Antibody edits against a bacterial SRPBCC family protein

Target sequence: MNSKTLACVVSAPKEKVFRYLSNIENLPKWATEFCHELKVVDGKYKVLTCPAAGNMEVFFRIQADEKTGVIDMLAGPTEDQMAVFPTRVVELPGGSSAFIFTMFQPPGLPDEQFQAQYESLKKEFENLEREFGQK

Starting antibody Fv, with heavy (HC) and light (LC) chains each numbered sequentially: VH: EVKLVESGPELKKPGETVKISCKASGFFYFFDLLNWVKQAPGKGLKWMGWISLYLGTTTYADDFKGRFAFSLETSASTAYLQINNLKNEDTATYFCARTAQTITPESYWGQGTTLTVSS VL: DIVMTQAPATLSVTPGDRVSLSCRASQSIGTSLYWYQQKSHESPRLLLKYASDRASGIPSRFSGSGSGSDFTLTINSVEPEDVGMYYCQNGNPTSYTFGGGTKLEIK

In silico complex, binder last:
Amino acid sequence: MNSKTLACVVSAPKEKVFRYLSNIENLPKWATEFCHELKVVDGKYKVLTCPAAGNMEVFFRIQADEKTGVIDMLAGPTEDQMAVFPTRVVELPGGSSAFIFTMFQPPGLPDEQFQAQYESLKKEFENLEREFGQK
Amino acid sequence: EVKLVESGPELKKPGETVKISCKASGFFYFFDLLNWVKQAPGKGLKWMGWISLYLGTTTYADDFKGRFAFSLETSASTAYLQINNLKNEDTATYFCARTAQTITPESYWGQGTTLTVSS
Amino acid sequence: DIVMTQAPATLSVTPGDRVSLSCRASQSIGTSLYWYQQKSHESPRLLLKYASDRASGIPSRFSGSGSGSDFTLTINSVEPEDVGMYYCQNGNPTSYTFGGGTKLEIK
């Protein structure tokens, strides 16, 4: 199974970056290649994905632990069938932070399409850099 | 563009096993669901279930929990429907289809695989 | 599984007629409903999604309405090429069940 990891460095403290990313209401602000619309249906969050991500309605959930900086992002077609996208916010010297996002290539996804998903994540990381300023 | 091409017609006897393929080309999305749909001769469409492209996990309709199995080939281009212990009532056309879950535009169906089960 | 019930089973019409096809879900499905057309010896074609949204390339004479458990497909002016079977489908991925279909035929 192939994997790709992307990290960005932002000029903001870990707590500020963690709170922003662990708040699901901020998803449409930064995940602009993925999240066209965030909606609540029967008390559950759903994402209507962008055309580049298939125009699909998926369940979305965040499981975050501030002590470790871990933010697991869960998405899937049903509440009990979700993929985990592991992420973490880490503290860096000088009041900076890193956001680390790992994606795994699904068994059914071709190499070219997995690379395209990685390129979309790069664009989304540009939004985070603008939000917090890069060094 | 997504395109679904199914394997050719099958002639089988009761008790045998069949494996129908659905080869996909074009872009697949992370959360695409590949459905299987049965249509017996002269009958309506019957949803059998789906396999998740991203997770490789499956959901089966109640009537298809048992002798039916969905799978994916690791190359990501081919899905399979396996039917074990074939019965005469399995005689049907079997479609693979990508789910239309969107505000824009496309639901794609394979051309169908005809299965005949007879003694 | 959610049961989808279609009526009538057969609809015999004259070209130019306005016709309505009924679909009822056994429980509320919001607007998560798809409509398909299947012509003889062909794969089904998506007509409408989310009860009312026309799929790409579908003529404007096809329209849909309804929410909850009661849905209607309307063909404003039937053309001879509209002959075939029409199916509704629950759009909830836990149970993508189809209705029994309505056959549309020309007198």
């Amino acid at each position: 199974m192939n994997s790709k990891t992307l990290a960005c460095v932002v000029s903001a403290p870990k707590e500020k970056v963690f709170r922003y990313l662990s708040n699901i209401e901020n998803l449409p602000k930064w995940a602009t290649e993925f999240c066209h619309e965030l909606k609540v249906v029967d008390g559950k969050y759903k994402v209507l994905t962008c055309p580049a991500a298939g125009n699909m309605e998926v369940f979305f959930r965040i499981q975050a632990d501030e002590k470790t900086g871990v933010i697991d992002m869960l998405a899937g077609p049903t509440e009990d069938q979700m993929a985990v996208f592991p992420t973490r916010v880490v503290e860096l010297p000088g009041g900076s932070s890193a956001f680390i996002f790992t994606m795994f290539q699904p068994p059914g996804l071709p190499d070219e399409q997995f690379q395209a998903q990685y390129e979309s994540l790069k664009k989304e990381f540009e939004n985070l850099e603008r939000e917090f300023g890069q060094k | 563009e997504v395109k679904l091409v199914e394997s050719g017609p099958e002639l089988k006897k009761p008790g045998e096993t069949v494996k129908i393929s659905c080869k996909a080309s074009g872009f697949f999305y992370f959360f695409d669901l590949l459905n299987w749909v049965k249509q017996a001769p002269g009958k309506g469409l019957k949803w059998m279930g789906w396999i998740s492209l991203y997770l490789g996990t499956t959901t089966y309709a109640d009537d298809f929990k048992g002798r039916f199995a969905f799978s994916l080939e690791t190359s990501a281009s081919t899905a399979y429907l396996q039917i074990n212990n074939l019965k005469n009532e399995d005689t049907a056309t079997y479609f693979c289809a990508r789910t239309a879950q969107t505000i824009t535009p496309e639901s794609y169906w394979g051309q169908g695989t005809t299965l005949t089960v007879s003694s | 599984d959610i049961v989808m019930t279609q009526a009538p089973a057969t609809l015999s019409v004259t070209p130019g007629d306005r016709v309505s096809l009924s679909c009822r879900a056994s429980q509320s499905i919001g607007t998560s409903l798809y409509w398909y057309q299947q012509k003889s010896h062909e794969s089904p074609r998506l007509l409408l999604k989310y009860a009312s949204d026309r799929a790409s390339g579908i003529p404007s004479r096809f329209s849909g309405s309804g929410s909850g458990s009661d849905f209607t497909l309307t063909i404003n002016s039937v053309e001879p090429e509209d002959v075939g079977m029409y199916y509704c489908q629950n759009g909830n991925p836990t149970s993508y069940t189809f209705g029994g279909g309505t056959k549309l035929e020309i007198k």

Every structure and outcome here is a prediction, and none rests on measured binding.

Round 1. Problem: How does the starting design fare with HC Phe27→Ser in CDR-H1 and HC Thr102→Tyr in CDR-H3? Solution: It underperforms in silico. HC Tyr102 extends beyond target Asn55 to Leu48, Thr49 and Met56, hydrogen-bonding to the Thr49 backbone. However, HC Ser27 only grazes target Gln113, which also loses its hydrogen bond to HC Gly26. These losses may outweigh the gains.

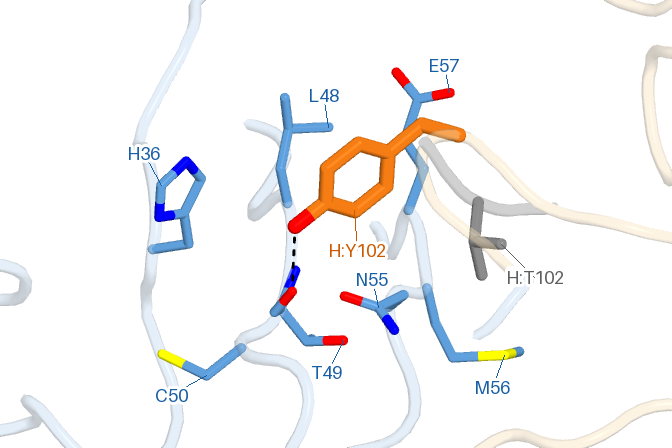
HC Thr102→Tyr near target Leu48, Thr49, Asn55 and Met56, with the old side chain gray, the new one orange and target residues blue. In every panel, a dashed line is a polar contact in that particular model; the text counts only contacts that most of the models share.

Round 2. Problem: What follows from HC Phe28→Ile and HC Tyr29→Asn, both in CDR-H1? Solution: The pair scores below the starting design. HC Ile28 keeps the backbone hydrogen bond to target Gln113, while HC Asn29 retains target Gly54 but leaves Ala52 and Ala53. HC Phe31 and Tyr54 lose packing on target Phe34 and Phe85, respectively, a possible cost.

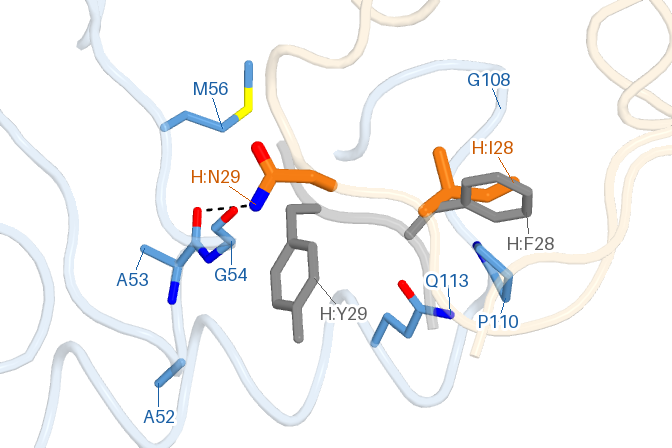
HC Tyr29→Asn and Phe28→Ile near target Ala52, Ala53, Gly54 and Gln113.

Round 3. Problem: How does HC Thr57→Ile in CDR-H2 compare? Solution: It outperforms the starting design in silico and becomes the running best. Nonpolar packing on target Gln81 replaces a hydrogen bond to it. HC Tyr54 gains target Gly108 and Leu109, although CDR-H1 loses hydrogen bonds to target Gln113. The benefit may come partly from this resettling.

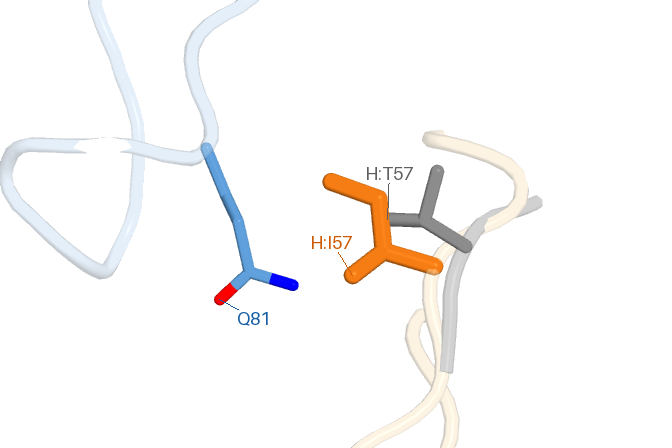
HC Thr57→Ile beside target Gln81.

Round 4. Problem: What does HC Tyr54→Lys do in CDR-H2? Solution: It scores far below the running best, with no reliable binding pose. The tyrosine lies against target Pro106, Gly108 and Leu109, a largely nonpolar loop that probably suits a flat ring better than a flexible, charged chain.

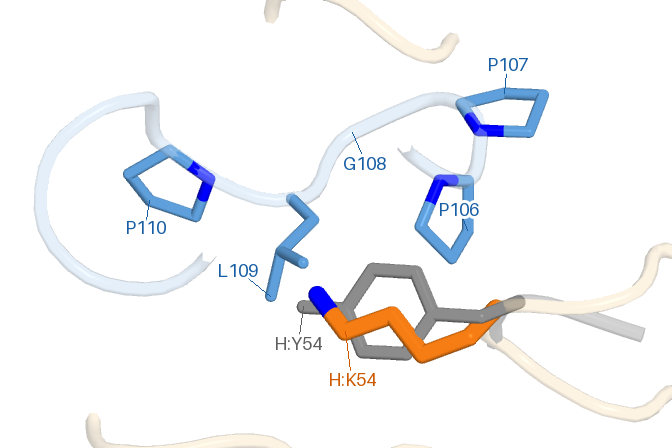
HC Tyr54→Lys with the target loop from Pro106 to Pro110.

Round 5. Problem: Where do HC Ser52→Asn in CDR-H2 and HC Pro105→Arg in CDR-H3 leave the design? Solution: They place it below the running best. HC Arg105 reaches target Met56, whereas the proline has no lasting contact. HC 52 stays off the target, but nearby HC Leu55 shifts from target Pro77 to Ala83. This round cannot separate the edits' effects.

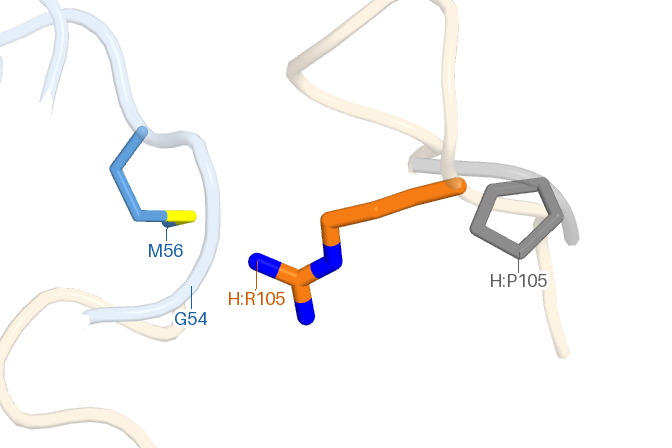
HC Pro105→Arg near target Gly54 and Met56, with the old binder laid onto the new pose.

Round 6. Problem: What is the effect of HC Tyr54→Trp? Solution: The variant underperforms the running best in silico by a wide margin. Tryptophan keeps target Pro106 and Leu109 but loses Gly108, and HC Leu55 leaves target Pro77. Aromatic character alone seems insufficient; tyrosine's size or hydroxyl may matter.

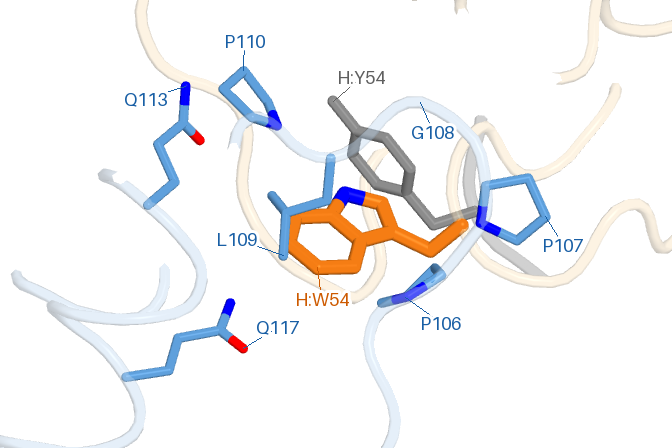
HC Tyr54→Trp near target Pro106, Gly108 and Leu109.

Round 7. Problem: How do HC Ile57→Gln and, in CDR-H3, HC Ile103→Thr fare together? Solution: They score below the running best. HC Gln57 still packs on target Gln81. HC Thr103 keeps target Leu48, adds Glu57 and hydrogen-bonds to the Asn55 backbone. Meanwhile HC Trp50 and Leu55 both leave target Pro77, so the added polar contact may not repay the lost nonpolar packing.

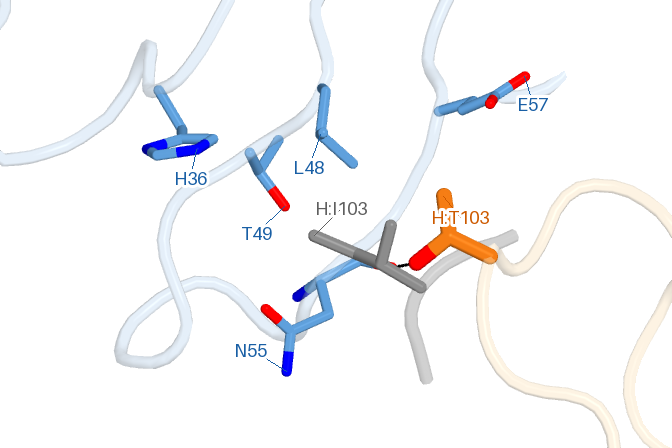
HC Ile103→Thr near target Leu48, Asn55 and Glu57.

Round 8. Problem: What comes of HC Asp32→Tyr in CDR-H1 with HC Leu55→Val in CDR-H2? Solution: The design falls far below the running best and cannot be placed on the target with confidence. The original residues touch target Met56 and Pro77, respectively. Tyrosine may crowd the former, or the shorter valine may miss the latter.

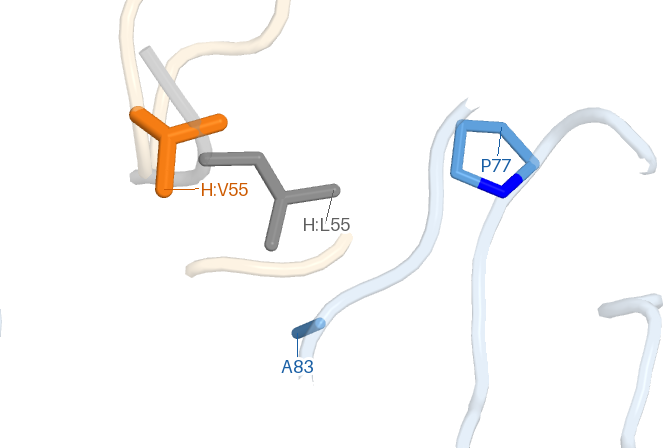
HC Leu55→Val near target Pro77 and Ala83, with the variant laid onto the earlier design's pose.

Round 9. Problem: What does HC Ser52→Asn do alone? Solution: It underperforms the running best in silico. Neither residue contacts the target steadily, and mixed gains and losses elsewhere offer no clear explanation. Serine may help shape CDR-H2, and this edit could account for the result of round 5.

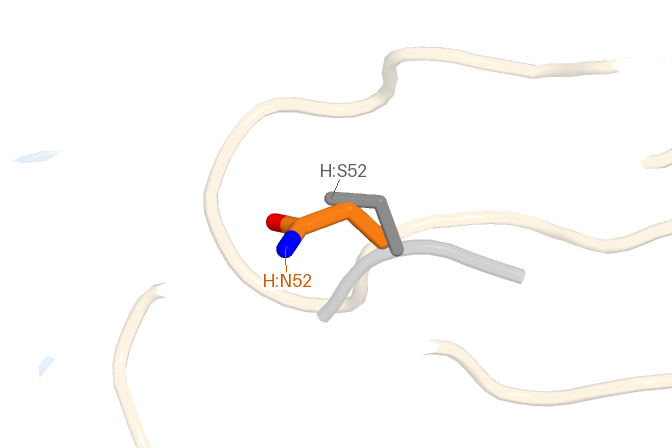
HC Ser52→Asn, with no target residue close enough to draw.

Round 10. Problem: How does the design respond to HC Tyr29→Gly? Solution: It scores about level with the running best, which stays. Packing on target Ala52, Ala53, Gly54 and Met56 dwindles to glancing contact, while HC Phe28 regains its backbone hydrogen bond to target Gln113 and HC Phe30 reaches target Leu109. The ring appears dispensable, perhaps because its neighbours compensate.

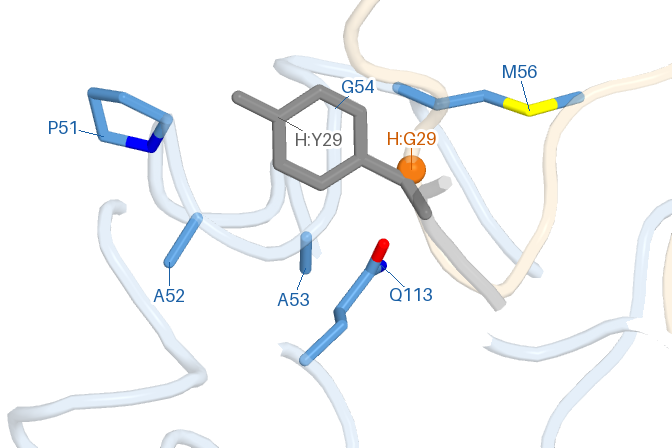
HC Tyr29→Gly near target Ala52, Ala53, Gly54 and Met56.

Round 11. Problem: What happens with HC Phe30→Leu in CDR-H1 and HC Thr102→Gly? Solution: The result roughly matches the running best and is not carried forward. HC Leu30 loses target Ala83 but keeps Phe85 and Pro106, suggesting that another hydrophobic side chain can serve here. HC 102 only brushes the target before and after.

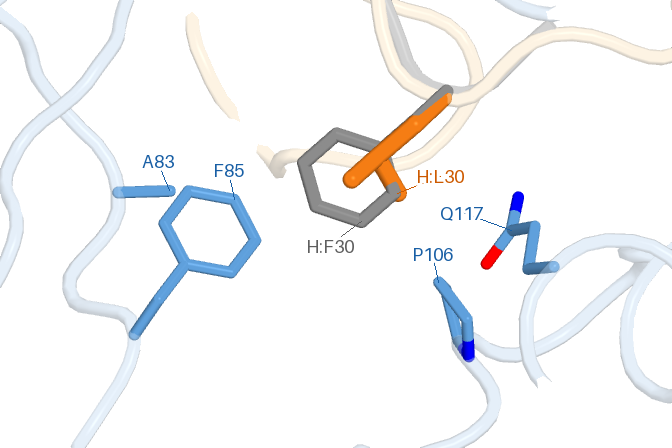
HC Phe30→Leu near target Ala83, Phe85 and Pro106.

Round 12. Problem: How does HC Tyr29→Gly fare alongside HC Pro105→Arg? Solution: The combination scores above the running best and replaces it. HC Gly29 again gives up the ring's packing, while HC Arg105 hydrogen-bonds to the target Gly54 backbone and packs on Asn55 and Met56. Since the glycine alone is neutral, the long, hydrogen-donating arginine probably supplies the gain, though it may need the room the tyrosine leaves.

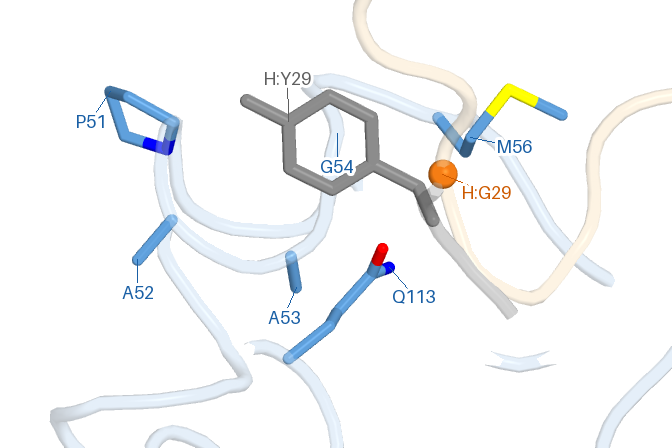
HC Tyr29→Gly near target Ala53, Gly54 and Gln113.

Round 13. Problem: What do HC Asp32→Asn and HC Tyr54→Lys do together? Solution: They score far below the running best, and no dependable pose emerges. The aspartate only skims target Met56, whereas the tyrosine rests on target Pro106, Gly108 and Leu109. Lysine alone has a similar effect in round 4, so little can be inferred about asparagine.

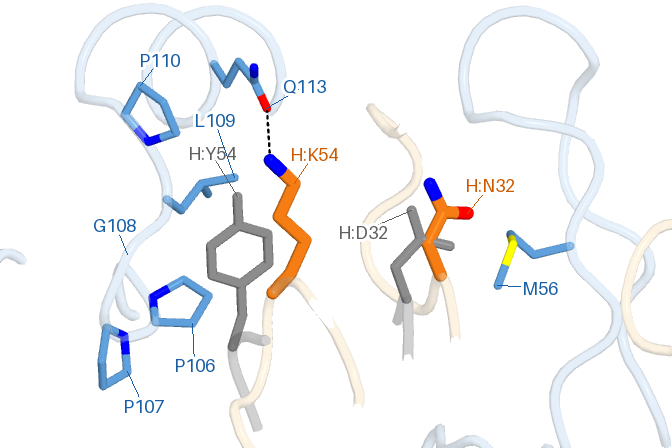
HC Tyr54→Lys and Asp32→Asn with target Met56, Pro106, Gly108 and Leu109.

Round 14. Problem: Where does HC Arg105→Trp stand? Solution: It underperforms the running best in silico. The hydrogen bond to target Gly54 and the packing on Asn55 disappear, leaving a faint touch on Met56. Arginine's reach and flexible hydrogen bonding seem to matter more than bulk.

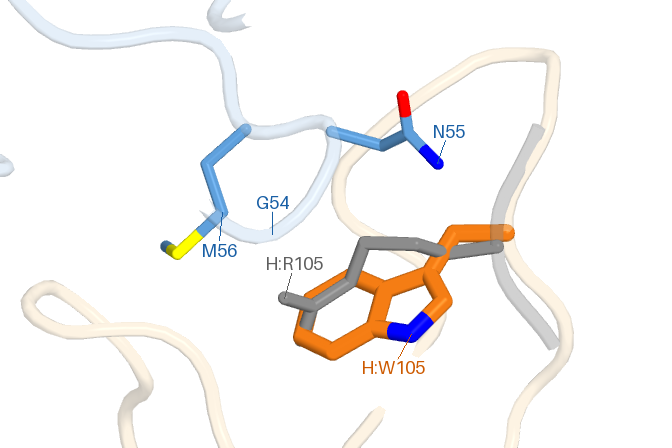
HC Arg105→Trp near target Gly54, Asn55 and Met56.

Round 15. Problem: What results from HC Thr99→Met and HC Ile103→Lys, both in CDR-H3? Solution: Together they outperform the running best in silico and are carried forward. Neither position holds a steady contact before or after. However, HC Gln101 now packs on target Glu57 and hydrogen-bonds to its backbone, and HC Asp32 packs on target Met56, while LC Pro93 leaves target Thr78. The pair may act by repositioning CDR-H3, and neither edit can be credited alone.

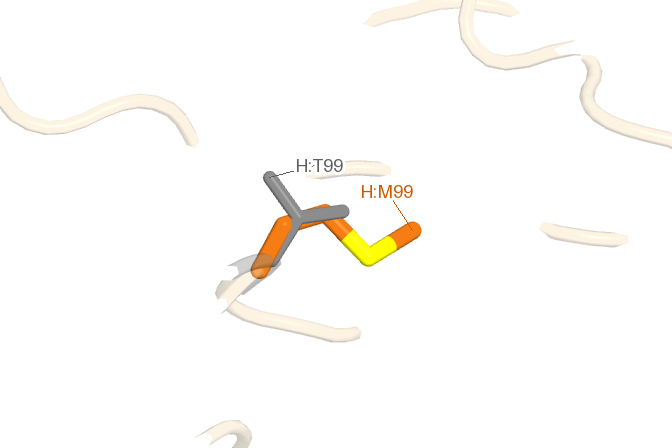
HC Thr99→Met, with no target residue close enough to draw.

Round 16. Problem: How do HC Phe31→Leu in CDR-H1 and HC Tyr54→Ser compare? Solution: The variant lands far below the running best. HC Leu31 keeps target Val58, Ala75 and Gly76 but loses Phe34, Met56 and Phe85. HC Ser54 hardly reaches target Pro106 and leaves Gly108 and Leu109. Both smaller side chains probably leave nonpolar surface uncovered, though their shares of the loss are unknown.

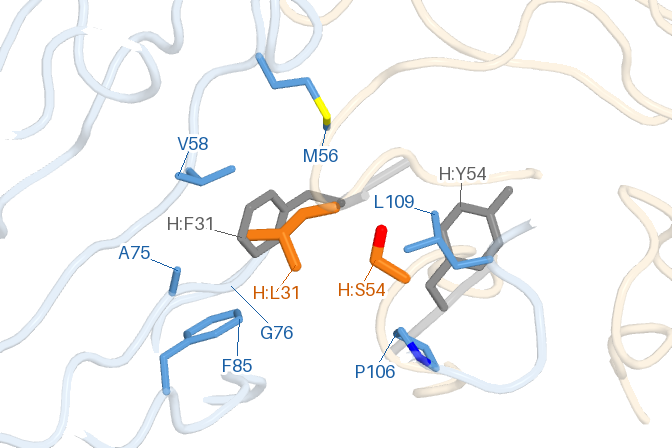
HC Phe31→Leu and Tyr54→Ser near target Met56, Val58, Phe85, Pro106 and Leu109.

The overall best is the round 15 design, which scores far above the start and has a confidently predicted interface. It carries HC Tyr29→Gly, Thr57→Ile, Thr99→Met, Ile103→Lys and Pro105→Arg.

Final sequence: VH: EVKLVESGPELKKPGETVKISCKASGFFGFFDLLNWVKQAPGKGLKWMGWISLYLGITTYADDFKGRFAFSLETSASTAYLQINNLKNEDTATYFCARMAQTKTRESYWGQGTTLTVSS VL: DIVMTQAPATLSVTPGDRVSLSCRASQSIGTSLYWYQQKSHESPRLLLKYASDRASGIPSRFSGSGSGSDFTLTINSVEPEDVGMYYCQNGNPTSYTFGGGTKLEIK

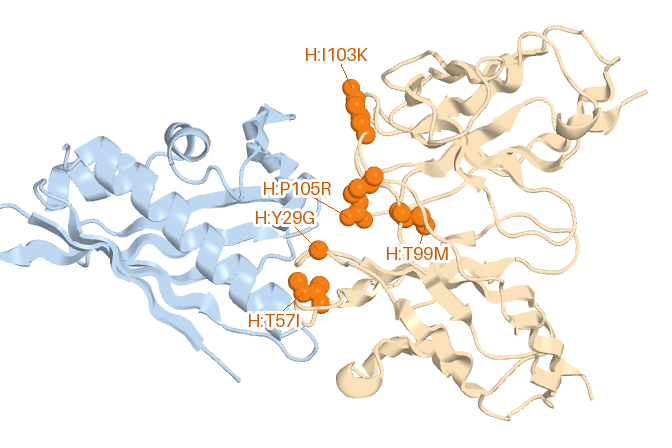
The final complex, with the target pale blue, the binder pale orange and side chains that differ from the start as orange spheres.

For this target, the predictions favor nonpolar packing by the heavy chain, bordered by hydrogen bonds. The clearest preference is for tyrosine at HC 54, against target Pro106, Gly108 and Leu109. HC Phe31 covers the patch around target Phe34, Met56, Val58 and Phe85, and is probably best kept aromatic. HC 30 suits a hydrophobic side chain against target Phe85 and Pro106, and HC 57 favors isoleucine beside target Gln81.

Along the target's Gly54 to Glu57 stretch, the predictions favor hydrogen bonds to the backbone, supplied by HC Arg105, Thr102 and Gln101. HC Met99 and Lys103 are favored as a pair, and HC 29 needs no side chain. The edits to avoid are replacements of HC Tyr54, asparagine at HC 52, tryptophan at HC 105, and HC Asp32→Tyr combined with Leu55→Val.